Interviewer: The target is a bacterial alpha/beta hydrolase fold protein: MKIERADLVAHDIGNMVGYAFAVQNPQRVTRFVLIDAPVPGIGPWEEVLKNPLLWHFRFGGPDMERLVAGRERIYLDRFWNEFSANPARFTEGSRAHYAKLYAQPGAMRAGFAQFAAFDQDAIDNKASLAANGKLSMPVLAIGGEKSFGPMMATVMPSPRATSPRV

The starting minibinder is: GLNRAERRVRRAIDDFLDEDDPDRVVIIVTTSPAGDIEVFVVEPGERDRHLDRFVEYVDSVDGSLDNLRVRIN

Structure prediction before any mutation:
């Protein structure tokens, strides 16, 4: 069976990949679920950029890479502690595991480069919105209350966008 | 099994998708524990299992800053 249409379910950076695909191929996406991250340039993006809690969107480059080298755990702990309704769910074992992964050569640099691309991503997404219009398929937006939940209901301008609290 | 918060999210997704063709493929786009982008193409018979694991994973993490691996499920 060939796959002409699918439901799309995305999280975090996957939301941005999912949006890019859905806006350019609306006939291929029947419903789109996105969880807990904004899409650069779309919805309340300007309010996102003004939020001091999101300073890490502008954090990067060689000096910042040197600053976090050997201290990846501290940098990552900030996310778990400040964006989760229940930071205790992130056990020491789990935190140590992710810190080890992000201590590998190039890992933090790749992450920083991703944030550095947001300005261009916003330009590209605005152009896609202008060229293709708002997403026509139903959208379910979900977010954590201490992260992007309050903003997720307005992330995708769609008649069926919702953001249930979790 | 899923905890209470995970069940709320899973139910919201299930209710949102159930007004459509139950034989439709679901594509899940997320990050791996290593931070790479992962893509799962999920056949209808595997939908509940993959969505349960996806919701558990999302609850256990809050996203990653690394990307760019594709897996077909």
């Amino acid at each position: 069976m060939k796959i002409e249409r699918a439901d799309l379910v995305a999280h975090d950076i996957g939301n941005m990949v999912g949006y890019a695909f859905a806006v350019q191929n609306p006939q291929r996406v029947t419903r789109f679920v996105l969880i807990d991250a904004p899409v650069p340039g779309i919805g309340p993006w300007e309010e996102v950029l003004k939020n001091p809690l999101l300073w890490h969107f502008r954090f990067g480059g060689p000096d910042m890479e040197r600053l976090v080298a050997g201290r990846e755990r501290i940098y990552l702990d900030r996310f778990w502690n400040e964006f989760s309704a229940n930071p205790a769910r992130f056990t020491e074992g789990s935190r140590a595991h992710y810190a080890k992964l992000y201590a590998q050569p190039g890992a933090m640099r790749a992450g920083f480069a991703q944030f550095a691309a947001f300005d261009q991503d916003a330009i590209d997404n605005k152009a896609s919105l202008a060229a293709n219009g708002k997403l026509s398929m139903p959208v379910l937006a979900i977010g954590g209350e201490k992260s992007f939940g309050p903003m997720m209901a307005t992330v995708m301008p769609s008649p069926r966008a919702t953001s249930p609290r979790v | 099994g899923l905890n209470r918060a995970e069940r709320r999210v899973r139910r919201a997704i299930d209710d949102f998708l159930d007004e459509d063709d139950p034989d439709r493929v679901v594509i899940i786009v997320t990050t791996s524990p290593a931070g790479d982008i992962e893509v799962f193409v999920v056949e209808p018979g595997e939908r509940d299992r993959h969505l349960d694991r996806f919701v558990e994973y999302v609850d256990s993490v809050d996203g990653s800053l690394d990307n760019l691996r594709v897996r077909i499920n």

Where do they meet?

Designer: The binder's first strand pairs with the target strand running from Asp7 to His11. Its first helix covers target Arg31, Val33 and Pro138 to Leu140, and its second reaches Val9, His11 and Ile35. All structures and binding outcomes here are computed, not measured. Each mutant is compared with the template, the best design so far.

Interviewer: Take N3D, V9Y and R24Q. Binder Asn3 and Val9 graze target Arg89 and Ile142 respectively, while Arg24 lies against target Arg5, Ala6, Asp7 and Thr30. What happens?

Designer: Predicted binding is unchanged. Gln24 avoids like charges at target Arg5 and Arg31, and Tyr9 reaches target Ile35, but a salt bridge to target Arg89 disappears. Gains and losses may cancel.

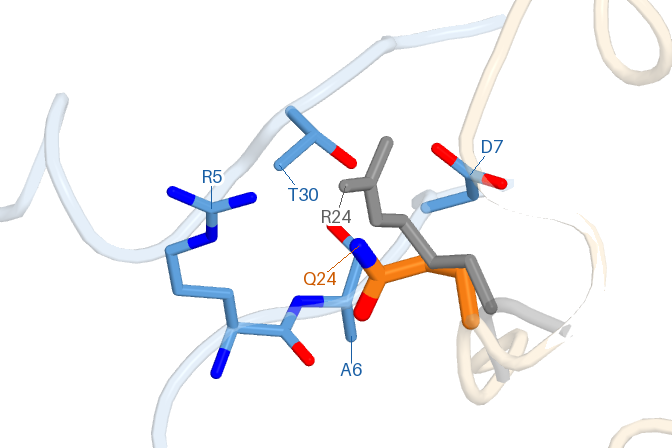
R24Q beside target Arg5, Ala6, Asp7 and Thr30, with the old side chain gray, the new one orange and target residues blue. Only one of the repeated predictions is pictured each time, with dashes for its possible hydrogen bonds; the text follows the consensus of the predictions, so the two can differ.

Interviewer: And D20N, I27L and L65I? Binder Asp20 forms a salt bridge with target Arg31, Ile27 contacts target Ala6 and Leu8, and Leu65 has no regular partner.

Designer: They are predicted to be harmless, and the template stays. Asn20 still rests on target Arg31, so the charge seems dispensable. Leu27 loses target Leu8 but preserves the strand pairing.

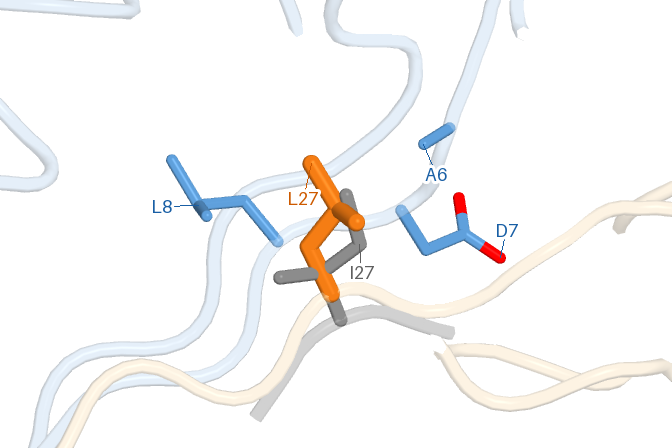
I27L with target Ala6, Asp7 and Leu8.

Interviewer: What about D20Y, F54M and S60A? Besides that Asp20 bridge, binder Phe54 sits on target Val9, His11 and Ile35, and Ser60 brushes target Phe90.

Designer: Predicted binding is weaker. Met54 retains only target Val9, and Tyr20 cannot form the bridge. Losing the broad ring at 54 is a plausible cause, though not isolated.

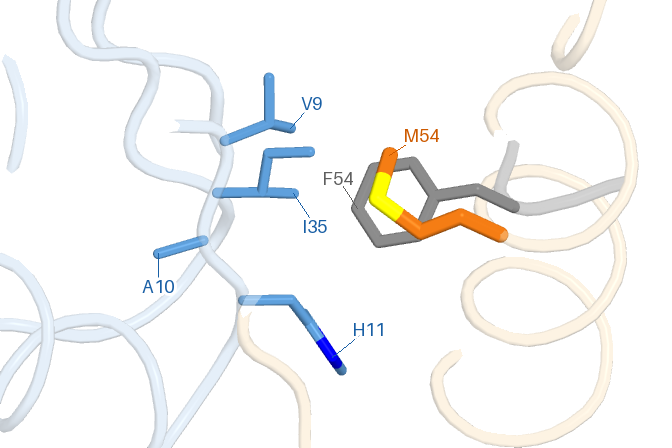
F54M near target Val9, His11 and Ile35.

Interviewer: How do A5L and A34V fare? Binder Ala5 has no lasting contact, and Ala34 skims target Leu101 and Tyr102.

Designer: The model sees no difference. Leu5 only grazes target Arg89 and Val34 finds no partner, so both look peripheral.

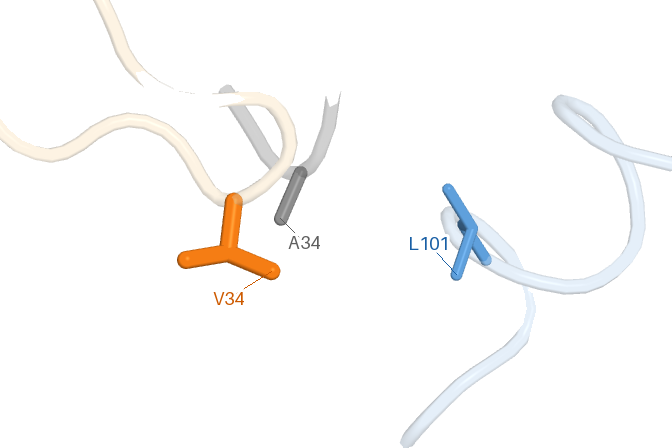
A34V beside target Leu101.

Interviewer: Consider F16Y, L65Y and N67Q. Binder Phe16 covers target Arg31, Val33 and Pro138 to Leu140, while Leu65 and Asn67 are unengaged.

Designer: This mutant is less likely to bind, by the model. Tyr16 hydrogen-bonds to the backbone of target Val139 but loses Val33, and the other two make little or no contact. A hydroxyl may suit this greasy patch poorly.

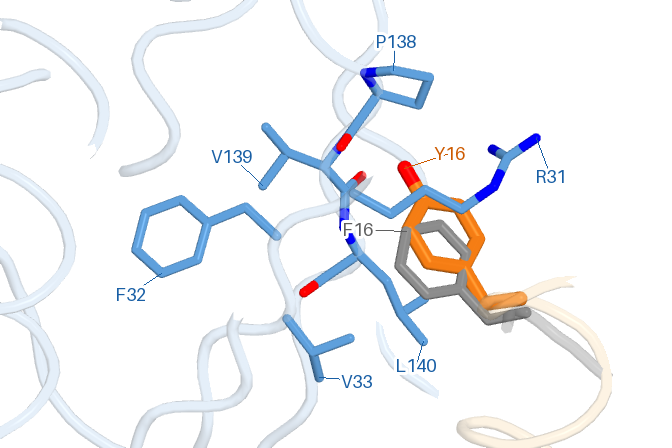
F16Y among target Arg31, Val33, Pro138, Val139 and Leu140.

Interviewer: What of G63P and R71F? Neither binder Gly63 nor Arg71 holds a steady contact.

Designer: The pair is predicted to boost binding and becomes the template. Pro63 nestles against target Trp80 and Phe90, with backbone hydrogen bonds to Ser84 and Arg89. Phe71 pairs its backbone with target Ala141 and lies on Met152, Ala153, Met156, Pro159 and Ala161. Proline may stiffen the loop while phenylalanine buries a nonpolar surface, but their contributions cannot be separated.

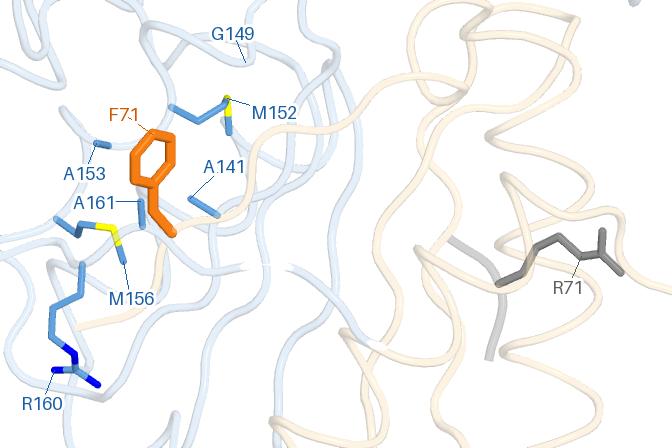
R71F near target Ala141, Met152, Ala153, Met156 and Ala161, with the old binder laid onto the new pose.

Interviewer: Next come I28F and L51Y. Binder Ile28 and Leu51 both lightly touch target Val9.

Designer: They are predicted to destabilize the complex. Phe28 now presses on target Val9, but binder Val26 loses it, Phe54 loses target His11, and Tyr51 has no partner. The added bulk may displace useful neighbors.

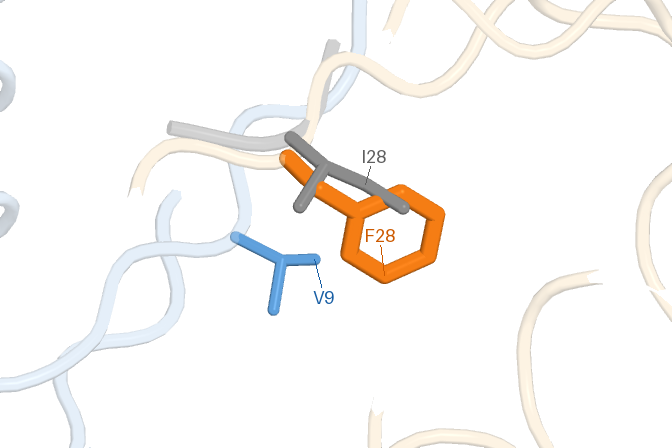
I28F beside target Val9.

Interviewer: And R69Y with I72V? Binder Arg69 lies along target Glu145, Gly149 and Pro150, with a salt bridge to Glu145. Ile72 contacts target Leu140 and Arg160.

Designer: Predicted binding holds level, so neither is kept. Tyr69 covers the same residues without the bridge, and Val72 gives up side-chain packing. Both retain their backbone hydrogen bonds, which may matter more.

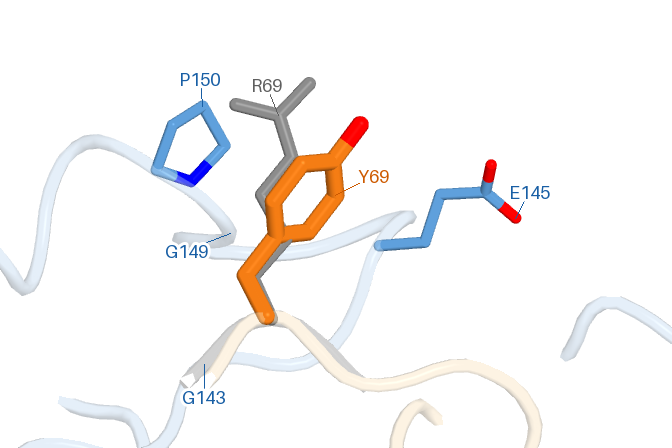
R69Y with target Gly143, Glu145, Gly149 and Pro150.

Interviewer: What do D21L, L65I and L68F do? Binder Asp21 brushes target Asp7, Leu65 now rests on target Ile35, Asp36 and Gly143, and Leu68 on target Ile142.

Designer: Little, by the model. Leu21 has no partner, Ile65 sits more loosely, and Phe68 keeps target Ile142. These positions appear tolerant.

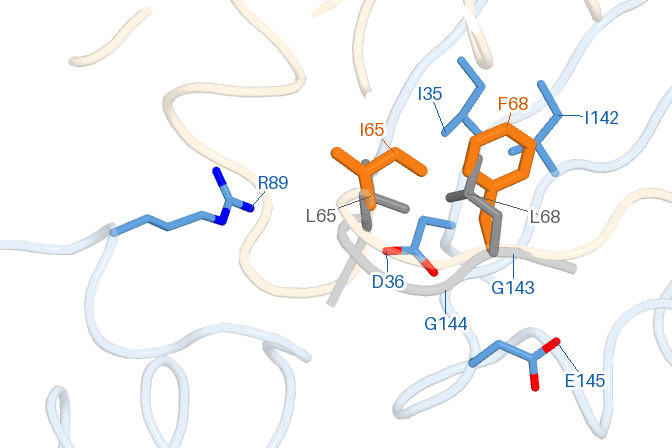
L65I and L68F near target Ile35, Asp36, Ile142 and Gly143.

Interviewer: How about I13V and F54R? Binder Ile13 skims target Val9, Val33, Ile35, Leu140 and Ile142, while Phe54 covers target Val9, His11 and Ile35.

Designer: Predicted binding is far weaker. Arg54 makes no lasting contact, and Val13 no longer reaches target Val9 or Ile35. A charge probably suits this largely hydrophobic surface badly, though the shorter valine may contribute.

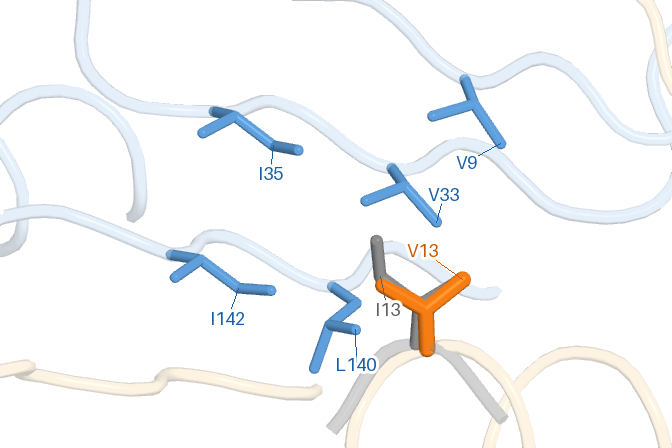
I13V facing target Val9, Val33, Ile35, Leu140 and Ile142.

Interviewer: Take P33I, F71M and N73I. Binder Pro33 touches target Leu101, Phe71 fills the patch around target Met152, and Asn73 contacts target Pro138, Val139 and Met156.

Designer: Together they are predicted to be harmless, without displacing the template. Ile33 only brushes target Tyr102. Met71 covers less, but Ile73 spreads onto target Ala141 and Ala153, perhaps compensating. Both keep their strand pairing.

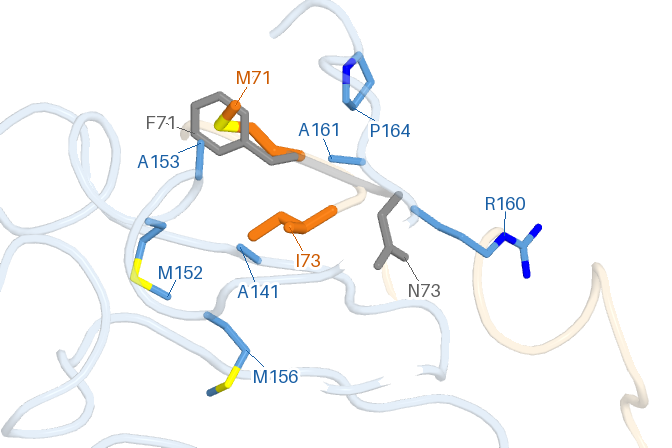
F71M and N73I near target Ala141, Met152, Ala153, Met156 and Pro164.

Interviewer: What about R24Y, T30A and D62K? Binder Arg24 now forms a salt bridge with target Asp7, Thr30 grazes target His11 and Gly14, and Asp62 hydrogen-bonds to target His11 near Asp36.

Designer: They are predicted to diminish binding. Lys62 gains a bridge to target Asp12 but abandons His11, Tyr24 loses target Asp7, and Ala30 has no partner. Several contacts with target Arg31 also vanish, so the cost may be shared.

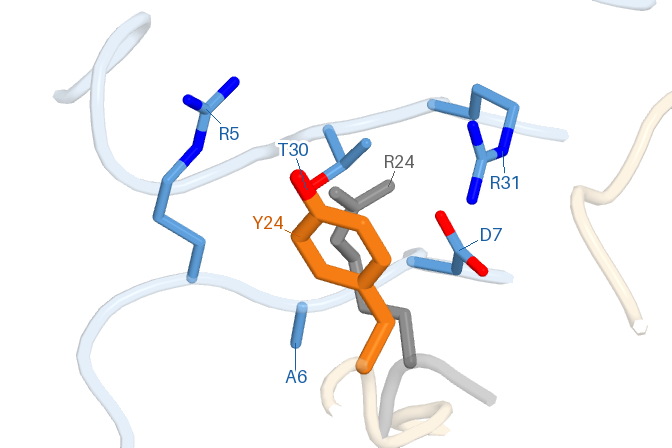
R24Y with target Arg5, Ala6, Asp7, Thr30 and Arg31.

Interviewer: And L51F with I72K? Binder Leu51 just reaches target Val9, and Ile72 leans on target Leu140 and Arg160.

Designer: Predicted binding is about the same. Phe51 has no steady contact, while Lys72 keeps target Leu140 and the backbone pairing with Arg160. Its long carbon chain probably stands in for isoleucine.

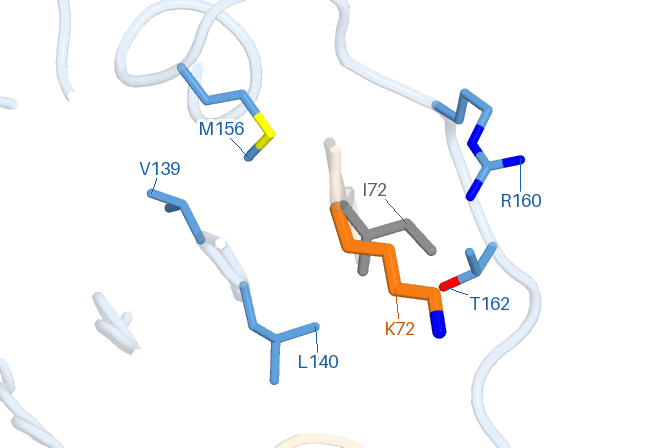
I72K near target Leu140, Arg160 and Thr162.

Interviewer: How do D62S, L68I and F71Y fare? Binder Asp62 meets target His11 and Asp36, Leu68 meets target Ile142, and Phe71 lies on the Met152 patch of the target.

Designer: The mutant is no more or less likely to bind, by the model. Tyr71 reproduces the phenylalanine's contacts, and Ile68 keeps target Ile142. Ser62 drops the hydrogen bond to target His11, but removing a like charge near Asp36 may offset that.

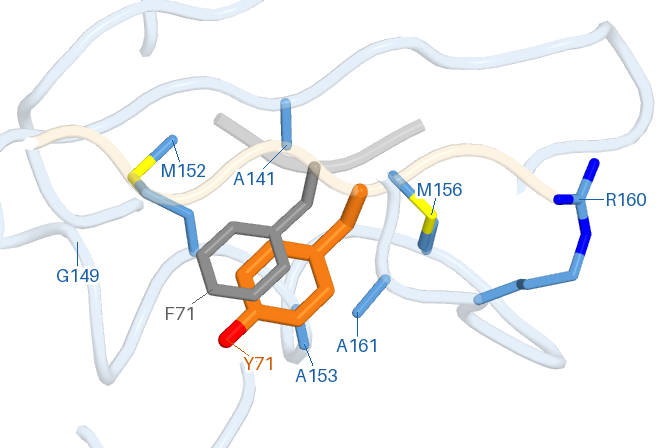
F71Y among target Ala141, Met152, Ala153, Met156 and Ala161.

Interviewer: Consider D20H and V26Y. Binder Asp20 rests on target Arg31, and Val26 on target Val9.

Designer: These are predicted to be harmful, although His20 hydrogen-bonds to target Arg31. Tyr26 leaves target Val9 for Asp7, suggesting that a compact side chain fits better, though histidine could share the blame.

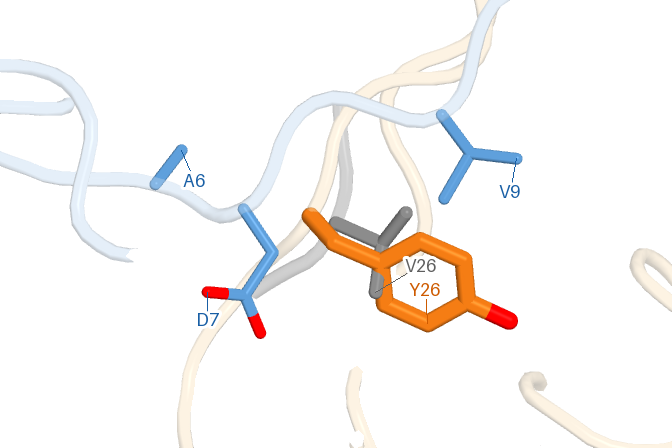
V26Y beside target Ala6, Asp7 and Val9.

Interviewer: What of R8Y and R11N? Binder Arg8 touches target Val166, and Arg11 lies against the like-charged target Arg165.

Designer: Predicted binding does not shift. Tyr8 skims target Thr162 to Arg165, and Asn11 lets go. Removing the repulsion brings no evident benefit, perhaps because the target's tail is exposed.

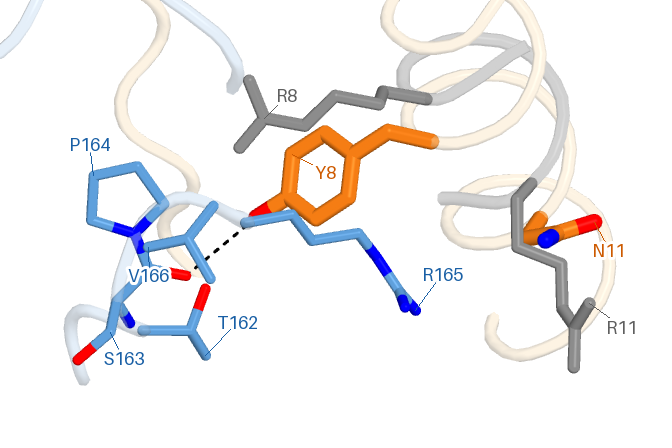
R8Y and R11N along the target from Thr162 to Val166.

Interviewer: And D59P with L65F? Binder Asp59 forms a salt bridge with target Arg89, and Leu65 contacts target Ile35, Asp36 and Gly143.

Designer: The model rates this even with the template. Pro59 holds target Arg89 through a backbone hydrogen bond, possibly replacing the bridge, while Phe65 merely grazes that arginine.

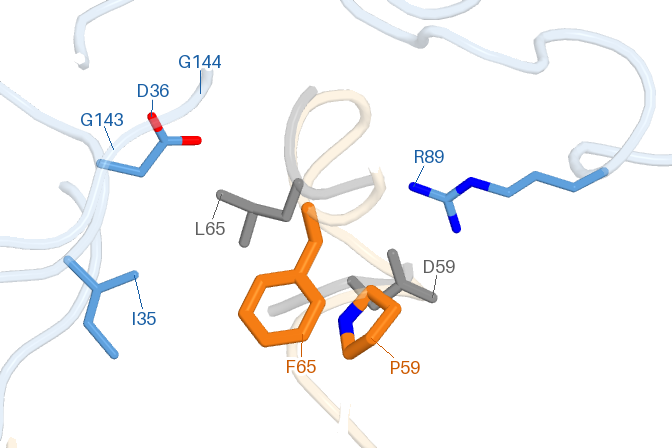
L65F and D59P near target Ile35, Asp36, Arg89 and Gly143.

Interviewer: What happens with S60A, R69Y and I72V? Binder Ser60 hydrogen-bonds to target Tyr98, Arg69 bridges to target Glu145, and Ile72 touches target Leu140 and Arg160.

Designer: They are predicted to stabilize the complex, giving a new template. Ala60 stays against target Tyr98 and gains a backbone hydrogen bond to Trp80, while binder Tyr57 engages target Tyr98 and Tyr102. Since R69Y and I72V together were neutral, S60A seems to tip the balance in this combination. Alanine favors helices and may seat this one better.

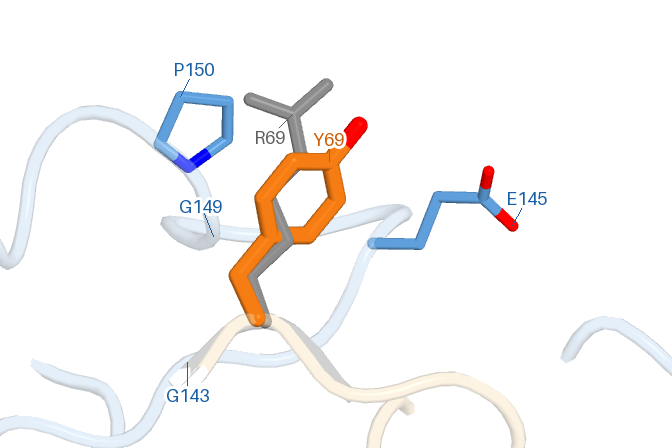
R69Y beside target Gly143, Glu145, Gly149 and Pro150.

Interviewer: How about F16M, E19D and V29A? Binder Phe16 covers the patch including target Val33, Glu19 bridges to target Arg31, and Val29 touches target Gly14 and Val17.

Designer: The mutant is much less likely to bind, by the model. Asp19 keeps the bridge, but Met16 loses target Val33 and Ala29 loses target Val17. Poorer hydrophobic filling at either position, or both, is the likely cost.

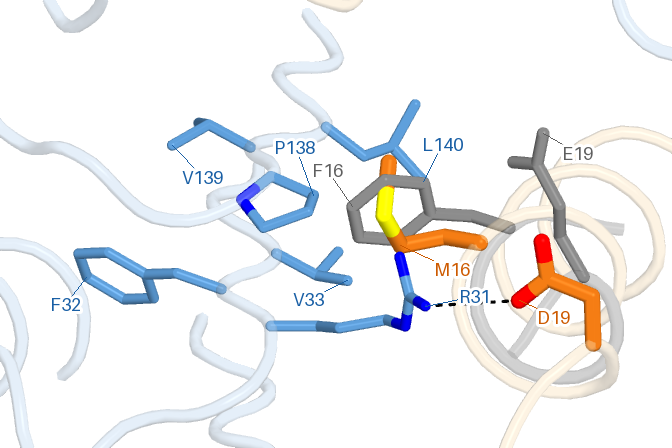
F16M and E19D near target Arg31, Val33, Pro138 and Leu140.

Interviewer: Which design is best overall?

Designer: The one carrying S60A, G63P, R69Y, R71F and I72V. Its predicted binding is far stronger than the starting design's, with a confidently modelled interface: GLNRAERRVRRAIDDFLDEDDPDRVVIIVTTSPAGDIEVFVVEPGERDRHLDRFVEYVDAVDPSLDNLYVFVN

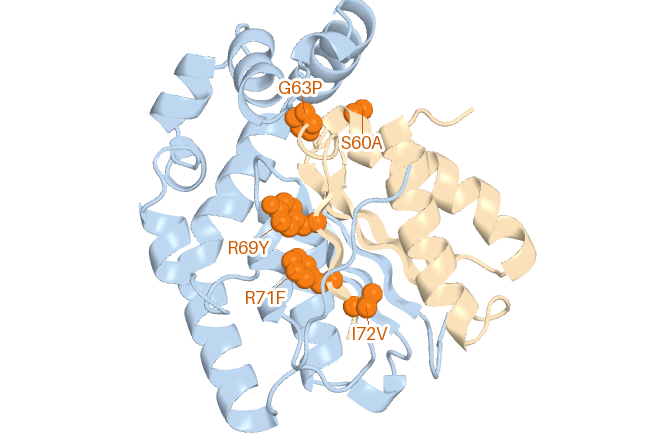
The final complex, with the target pale blue, the binder pale orange and side chains that differ from the start as orange spheres.

Interviewer: What does this target want from a binder?

Designer: The predictions favor two paired strands, with binder residues 25 to 29 along target Asp7 to His11, and 69 to 73 along target Val139 to Gly143. They favor phenylalanine at binder 16 and 54 over the target's hydrophobic patches, and valine at 26 and 29. Alanine at 60 and proline at 63 suit the target's aromatic surface around Trp80, while phenylalanine or tyrosine at 71 covers its Met152 patch. Individual salt bridges often appear expendable.

They disfavor charge at binder 54, replacing Phe16, shrinking Val29, and rings at 20, 26 or 28. Those warnings all come from combined mutations, so each remains an inference.